# Mutating an antibody Fv against acetate kinase

The starting design was a 226-residue antibody Fv directed at acetate kinase from Lactobacillaceae, whose sequence here may represent only one domain. All structures and effects on binding in this document were inferred by computation, and none was observed experimentally.

Target sequence: MSKVLIVNAGSSLLKFKLFDMPKEDVLADGEIERLNMPGSIVKVKYGDGQVYKTVEDNIDYERSAAIMLNGLKDLEAV

Starting design: VH: EVQLVQSGAEVKKPGSSVKVSCKASGYTFTNFRIHWVRQAPGQGLEWIGYIILYSGNTKYAQKFQGRVTLTSDKSTSTAYMELSSLRSEDTAVYYCARLLQVFSHETVWGQGTTVTVSS VL: DIQMTQSPSSLSASVGDRVTITCRASEHIENFLSWYQQKPGKVPKLLIYNAKKLQEGVPSRFSGSGSGTDFTLTISSLQPEDVATYYCQHYYDLAPTFGQGTRLEIK

Modelled complex:
Amino acid sequence: MSKVLIVNAGSSLLKFKLFDMPKEDVLADGEIERLNMPGSIVKVKYGDGQVYKTVEDNIDYERSAAIMLNGLKDLEAV
Amino acid sequence: EVQLVQSGAEVKKPGSSVKVSCKASGYTFTNFRIHWVRQAPGQGLEWIGYIILYSGNTKYAQKFQGRVTLTSDKSTSTAYMELSSLRSEDTAVYYCARLLQVFSHETVWGQGTTVTVSS
Amino acid sequence: DIQMTQSPSSLSASVGDRVTITCRASEHIENFLSWYQQKPGKVPKLLIYNAKKLQEGVPSRFSGSGSGTDFTLTISSLQPEDVATYYCQHYYDLAPTFGQGTRLEIK
């Protein structure tokens, strides 16, 4: 059993999905919107329908990666 | 709602061991971490370690490695903390808790279990 | 394990005073820091998470600031019910350690 993290990074959006392979079950599905803007939005779905949402001003690329990687570590998904 | 209910107070002699239980209810996913934290009289909060209730995976604070053992019984949703080679400085209230994570900001504390170590 | 150092260890202030408590982490922890209030004989109560976000039901006189390694809890106008010990805690990694605490008293 292995886990695969897929990250799509754009200029204003970072999306990620963590898969449990080979079944392709989605363990976590998240996005960070409005990068480098006031009111950046973090949204993550995980577990058995748990939803996390928060707002933080001016999330840059480095900050978004920290949120993603530390959050996924907490889930024992990484 | 998540609830954590702990076993009752214990009085122990130096050199013995203590085992405290923590029964969890109201949670909805298998990655539920139960943390253990202690507080000696008049002192601060001290993180001991955690166990993931269903997998049994543990992590210990460096200070407690070798003396503490965390276990779980997933059929009863109960976590256990065992501390060995007790000394008077282990006298404390021992808490189990759900603590903050990056994607989860809900916290829950057990009521605490007083462990007194005296001759 | 990441070390969390609070300052001061204790302080005494008058009702209405502005109170500031600091917390320093031994490593950069982003904003993954919380503040707890603990009154005698009670379990700790979460006040602030993500360094600056006020927990629901907590009075607005409490606020948090900082990121990286240096963090501050502020009480804008001290009230009698704020007598407690205050702790910072990080959740940057899987070993969420506490500061040693700051005991706050009314003069």

Residues are numbered sequentially along each chain. Binder residues carry the label VH or VL.

CDR-H3 lay between a helical stretch of the target and its neighbouring strands. VH Phe103 packed against target Val44, Tyr46, Tyr52, Gly71, Leu72 and Leu75, while the backbone of VH Val102 hydrogen-bonded to target Tyr52 and Asp74. CDR-H1 reached target Gln50, Asp74 and Leu75. VL covered the helix from target Arg63 to Lys73, with a salt bridge between VL Glu30 and target Arg63.

## VH Phe103Leu

This mutant ranked far worse than the starting design. The phenylalanine in CDR-H3 had filled a largely hydrophobic pocket, its backbone hydrogen-bonded to target Tyr46. With leucine, no reliable binding pose emerged. Leucine is hydrophobic too, so the loss probably reflected its smaller size and lack of a flat ring.

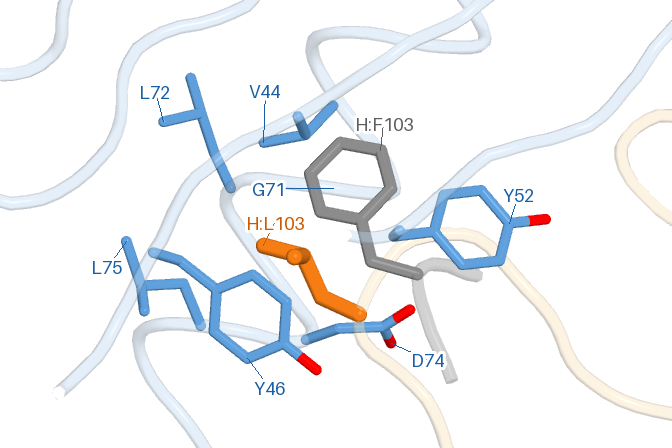
VH Phe103Leu near target Val44, Tyr46, Tyr52 and Leu75, with the old side chain gray, the new one orange and target residues blue. Here and below, any dashes link polar atoms that lie close in one sampled model; the text goes by what most predictions agree on, which may be fewer bonds.

## VH Arg33Leu

Leucine at this CDR-H1 position ranked far worse than the start. Arginine had donated a hydrogen bond to the backbone of target Asp74, whereas leucine made no lasting contact. VH His105 gained a hydrogen bond to target Tyr52 and VL Leu94 met target Asp74, but the VL Glu30 salt bridge disappeared. A short, nonpolar side chain seemed poorly suited to this acidic end of the helix.

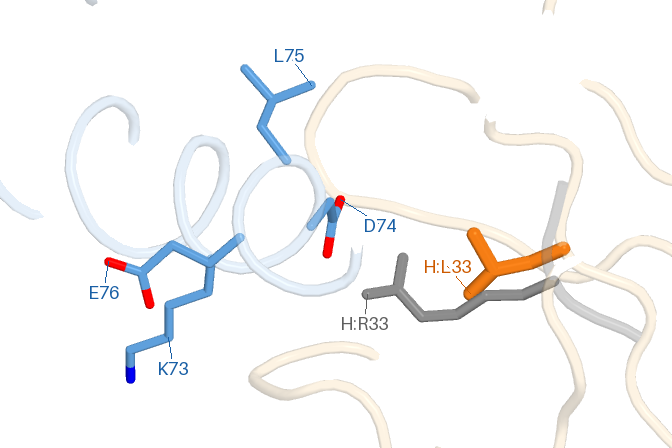
VH Arg33Leu beside target Lys73, Asp74, Leu75 and Glu76.

## VH Phe103Glu

Glutamate also ranked far worse than the starting design. The phenylalanine's contacts gave way to a complex that could not be placed with confidence. Burying a carboxylate among nonpolar side chains is costly, which may have added to the loss of the ring.

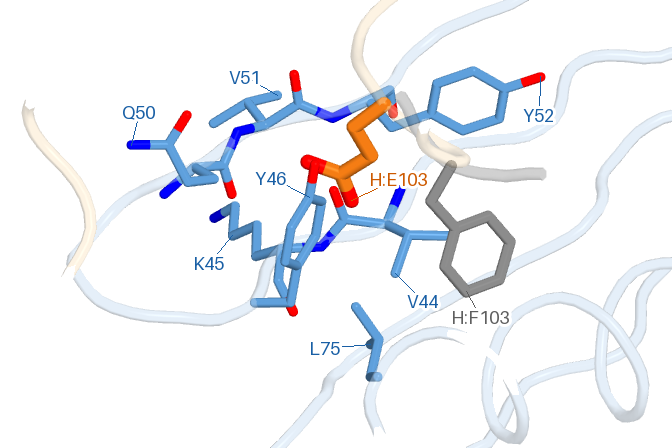
VH Phe103Glu, laid onto the earlier design's pose, near target Val44, Tyr46, Tyr52 and Leu75.

## VH Arg33Ile

The isoleucine mutant ranked worse than the start, though the drop was smaller than with leucine. It too lost the hydrogen bond to target Asp74 and found no stable contact of its own. New packing of VL Phe32 on target Ala66 and VL Leu94 on target Asp74 apparently did not make up for removing the long, charged side chain.

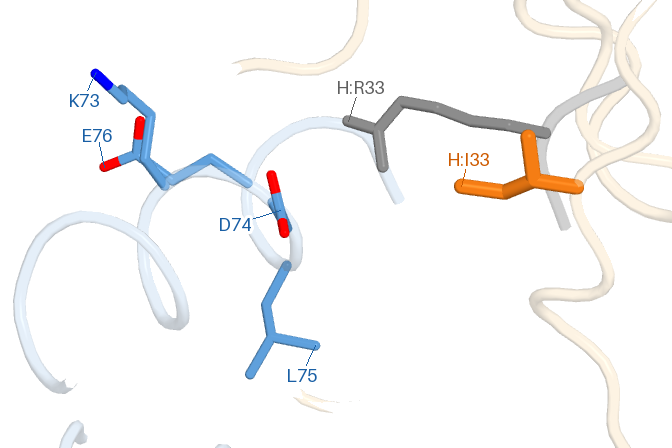
VH Arg33Ile beside target Lys73, Asp74, Leu75 and Glu76.

## VH Phe29Tyr

This change ranked better and was kept, giving a new best design so far. In CDR-H1, phenylalanine had touched only target Gln50, while tyrosine also packed on target Tyr46 and Gly47. The added hydroxyl may have suited this partly polar edge while preserving the ring.

Elsewhere, VH Asn57 gained packing on target Glu76. Contacts were lost between VH Phe103 and target Leu75, VL Asn31 and target Glu56, and VL Phe32 and target Ile67, so the effect was not purely local.

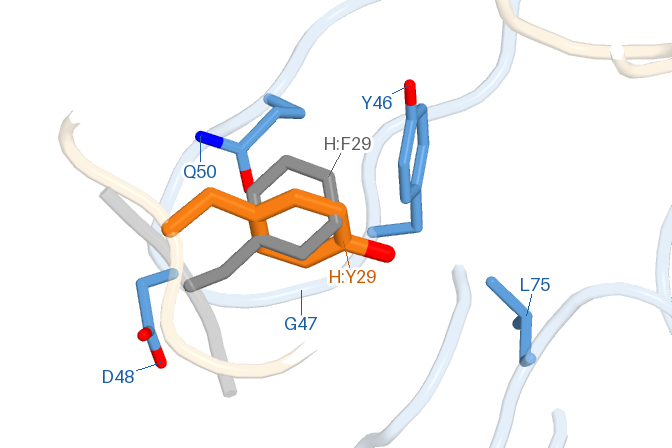
VH Phe29Tyr near target Tyr46, Gly47, Asp48 and Gln50.

## VH Ser104Asn

The ranking stayed about level with the best design so far, and serine was retained. This CDR-H3 residue had only grazed target Tyr46 and Tyr52. Asparagine brushed those and target Gln50, apparently exchanging one marginal polar side chain for another.

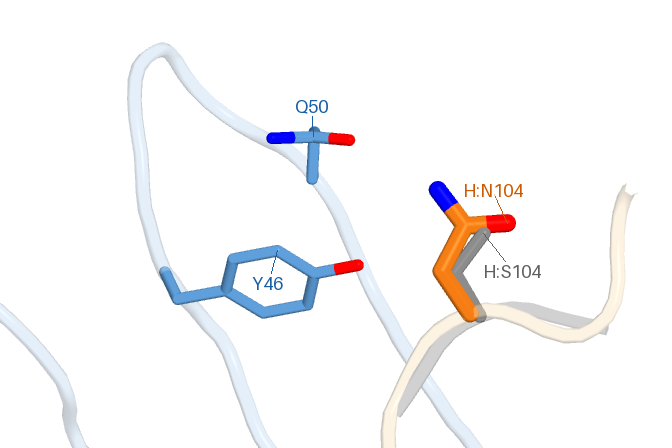
VH Ser104Asn next to target Tyr46 and Gln50.

## VH Arg33Asn

Asparagine ranked far worse than the best design so far. Although it can donate hydrogen bonds, it did not replace the one to target Asp74, perhaps because it is short and uncharged. VH Thr30 and VH Asn31 picked up contacts with target Asp48 and Val78, respectively, but VH Asn57 left target Glu76 and the VL Glu30 salt bridge broke.

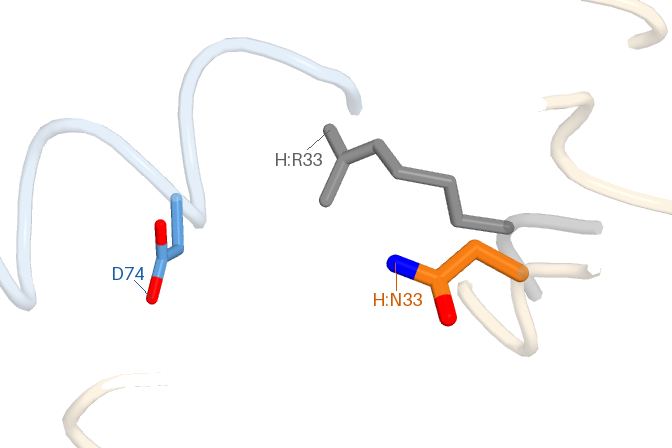
VH Arg33Asn with target Asp74.

## VH Gln101Asn

Shortening this CDR-H3 side chain by one methylene gave a far worse ranking. Glutamine packed on target Asp74 in the best design so far, and asparagine did the same, so the contacts did not explain the drop.

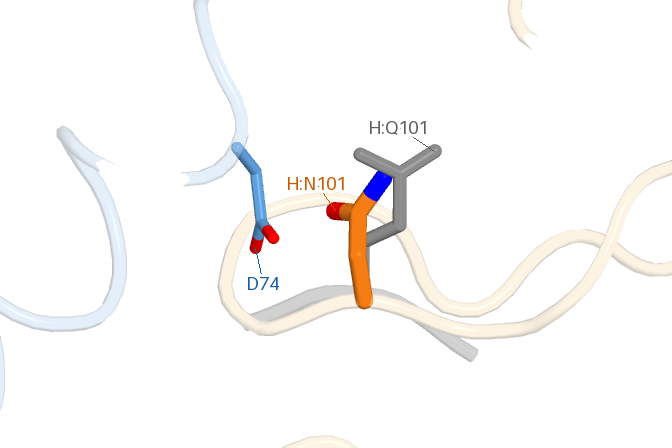
VH Gln101Asn with target Asp74.

## VL Phe32Trp

Tryptophan in CDR-L1 ranked better and joined VH Tyr29 in the best design so far. Phenylalanine had by then been touching only target Asn70, whereas tryptophan lay across target Arg63, Ala66, Ile67 and Asn70. The broader ring probably helped by covering successive turns of the helix. VH Thr30 also gained a backbone hydrogen bond to target Asp48, while VH Phe103 lost contact with target Leu72.

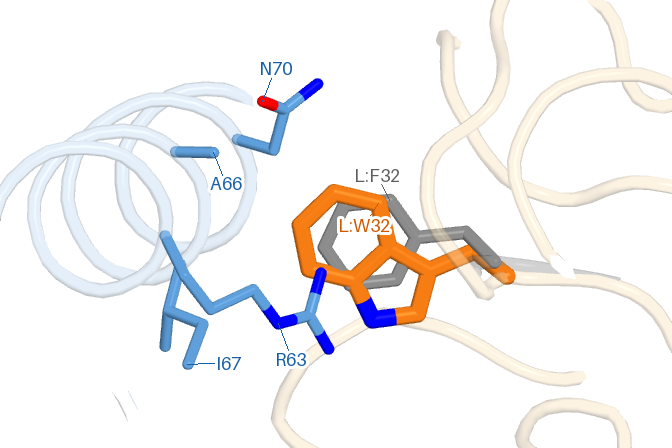
VL Phe32Trp against target Arg63, Ala66, Ile67 and Asn70.

## VH Arg33Lys

Lysine ranked about the same as the best design so far, and arginine stayed. The hydrogen bond to the backbone of target Asp74 dwindled to a glancing contact. That this was tolerated suggested that a long, positively charged side chain near the acidic residue mattered more than the particular bond.

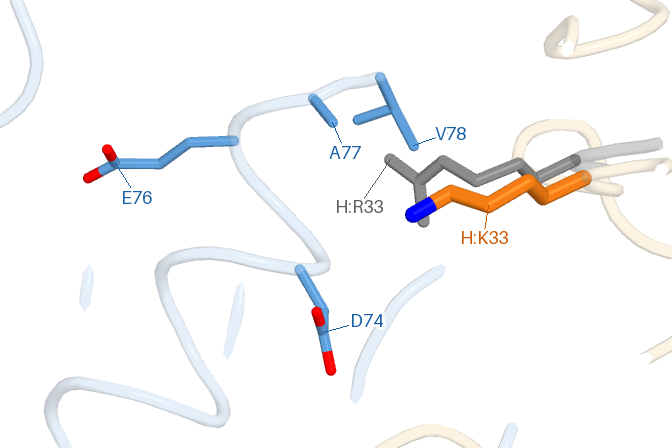
VH Arg33Lys near target Asp74, Glu76, Ala77 and Val78.

## VH Arg33Trp

A far worse ranking followed the change to tryptophan. Its ring packed on target Asp74 and Ala77, but arginine's hydrogen bond and charge were gone. Bulk and surface contact seemed to be no substitute for a flexible, basic side chain here.

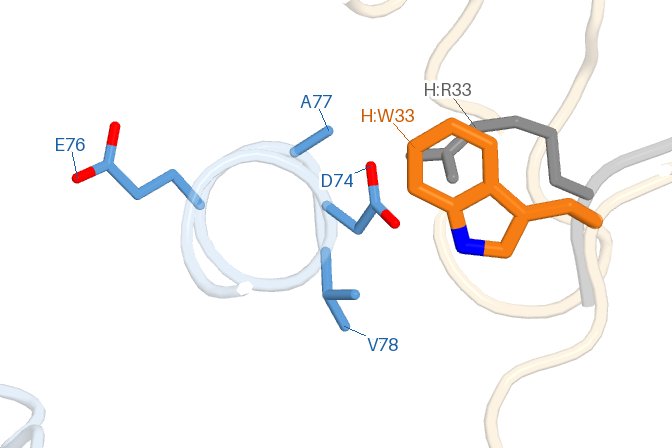
VH Arg33Trp near target Asp74, Glu76, Ala77 and Val78.

## VH Phe103Trp

The mutant ranked better than the best design so far and replaced it. Tryptophan kept the packing on target Val44, Tyr46, Tyr52 and Gly71, along with the backbone hydrogen bond to target Tyr46. It gave up target Leu75, regained target Leu72 and reached target Phe16, Ala28 and Met68. Its ring NH also donated a hydrogen bond to the backbone of target Ile67, and elsewhere VH Asn31 gained packing on target Val78.

The larger ring probably filled the pocket more completely while satisfying a backbone carbonyl, consistent with the poor results for leucine and glutamate.

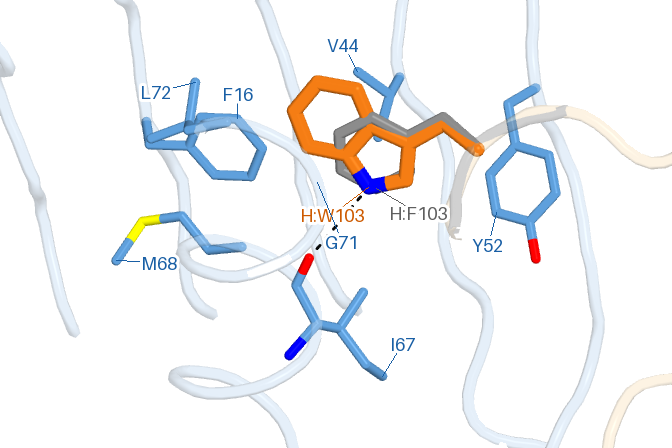
VH Phe103Trp among target Phe16, Val44, Tyr52, Ile67, Met68, Gly71 and Leu72.

## VL Lys53Phe

This CDR-L2 change left the ranking essentially unaltered and was not kept. Lysine had hydrogen-bonded to the backbone of target Val55, which phenylalanine only skimmed. The bond probably contributed little, as is common for exposed contacts that compete with water.

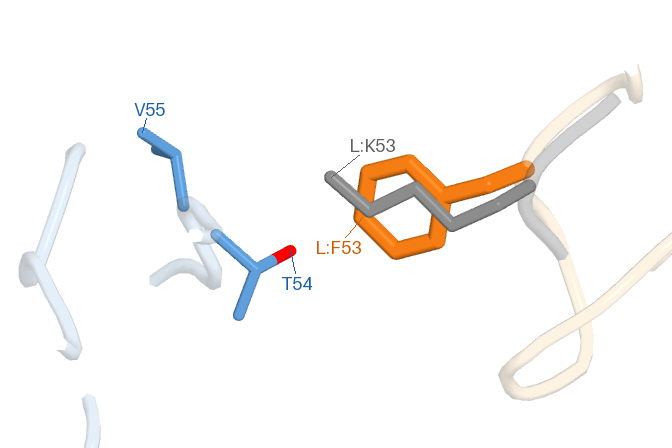
VL Lys53Phe beside target Thr54 and Val55.

## VH Ile52Tyr

Tyrosine in CDR-H2 ranked on a par with the best design so far, so isoleucine remained. Packing on target Val78 was exchanged for packing on target Glu76 and a hydrogen bond to the backbone of target Asp74. VH Arg33 formed a salt bridge with target Asp74, and VH Ser55 and VH Asn57 hydrogen-bonded to target Glu76, while VH Asn31 lost target Val78. The richer polar network brought no clear benefit, possibly because it replaced hydrophobic contact and bonds to water.

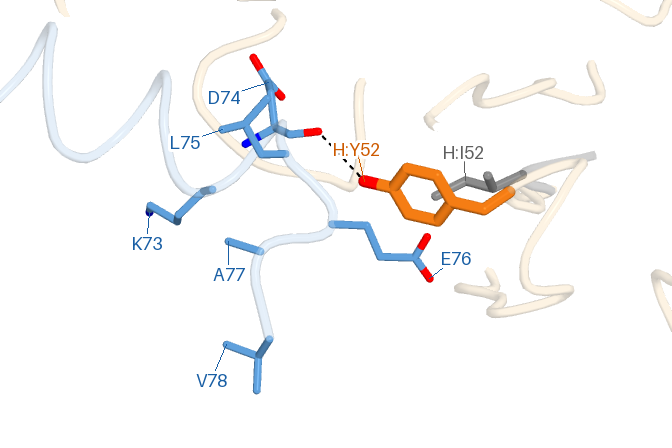
VH Ile52Tyr near target Asp74, Glu76, Ala77 and Val78.

## VH Asn57Lys

No real difference in ranking came from this CDR-H2 change, which was set aside. Asparagine had hydrogen-bonded to the backbone of target Ala77, while lysine made only fleeting contact with target Glu76, Ala77 and Val78. Neither the lost bond nor the added charge appeared to matter much.

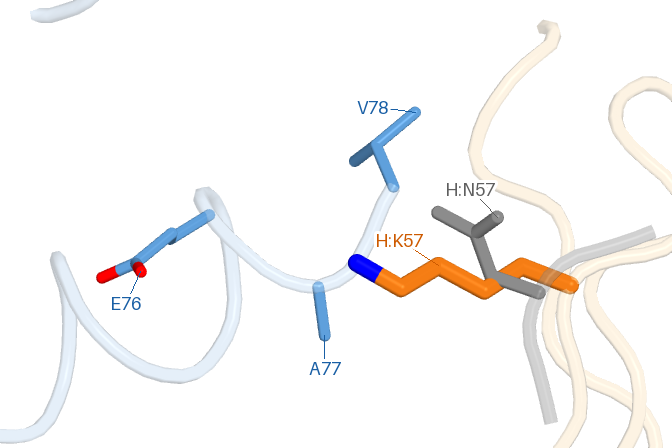
VH Asn57Lys near target Glu76, Ala77 and Val78.

## VH Phe32Leu

The mutant ranked much like the best design so far and was not carried forward. Neither phenylalanine nor leucine at this CDR-H1 position made sustained contact with the target, which fitted the neutral result.

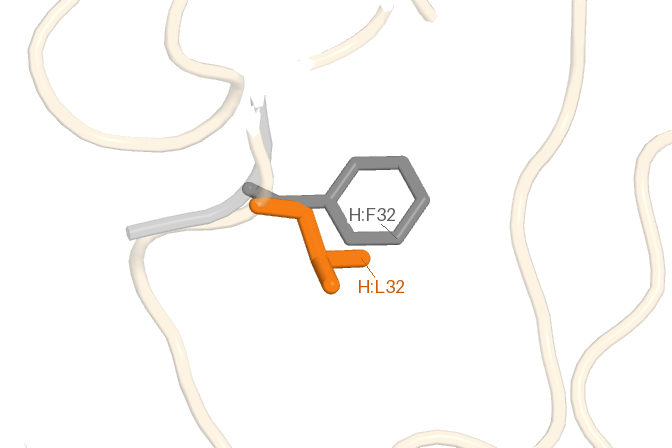
VH Phe32Leu, with no target residue close enough to be drawn.

## The final design and what the target favors

The overall best design combined VH Phe29Tyr/Phe103Trp with VL Phe32Trp. It ranked far better than the start, and its interface was predicted with confidence.

Final design: VH: EVQLVQSGAEVKKPGSSVKVSCKASGYTYTNFRIHWVRQAPGQGLEWIGYIILYSGNTKYAQKFQGRVTLTSDKSTSTAYMELSSLRSEDTAVYYCARLLQVWSHETVWGQGTTVTVSS VL: DIQMTQSPSSLSASVGDRVTITCRASEHIENWLSWYQQKPGKVPKLLIYNAKKLQEGVPSRFSGSGSGTDFTLTISSLQPEDVATYYCQHYYDLAPTFGQGTRLEIK

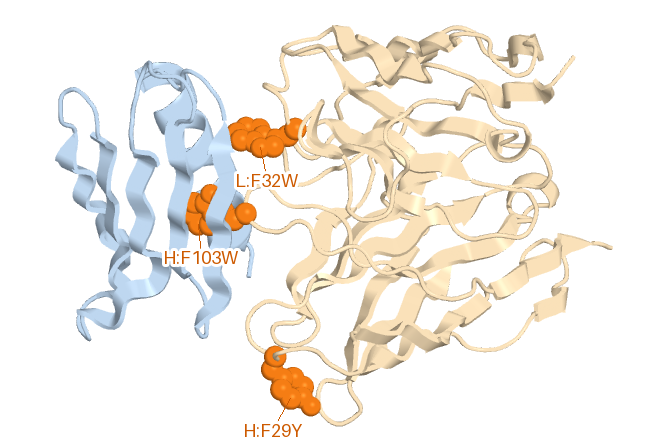
The final complex, with the target pale blue, the binder pale orange and the side chains that differ from the start shown as orange spheres.

The predictions favored a large aromatic residue at VH 103, best of all tryptophan, in the pocket between the target's strands and helix. They also favored tryptophan at VL 32, spread along the helix from target Arg63 to Asn70. Around these sat backbone hydrogen bonds from VH Val102 to target Tyr52 and Asp74, and polar contacts from VL Glu30 and VL Asn31 to target Arg63, though none of these positions was varied. Tyrosine was preferred to phenylalanine at VH 29, even though it was not among the final model's main contacts.

Near target Asp74, the predictions favored arginine or lysine at VH 33 and glutamine over asparagine at VH 101. The changes tried at VH 32, 52, 57 and 104 and at VL 53 made little difference. For predicted binding, the changes to avoid were a smaller aliphatic or acidic residue at VH 103, an uncharged residue at VH 33 and a shortened side chain at VH 101.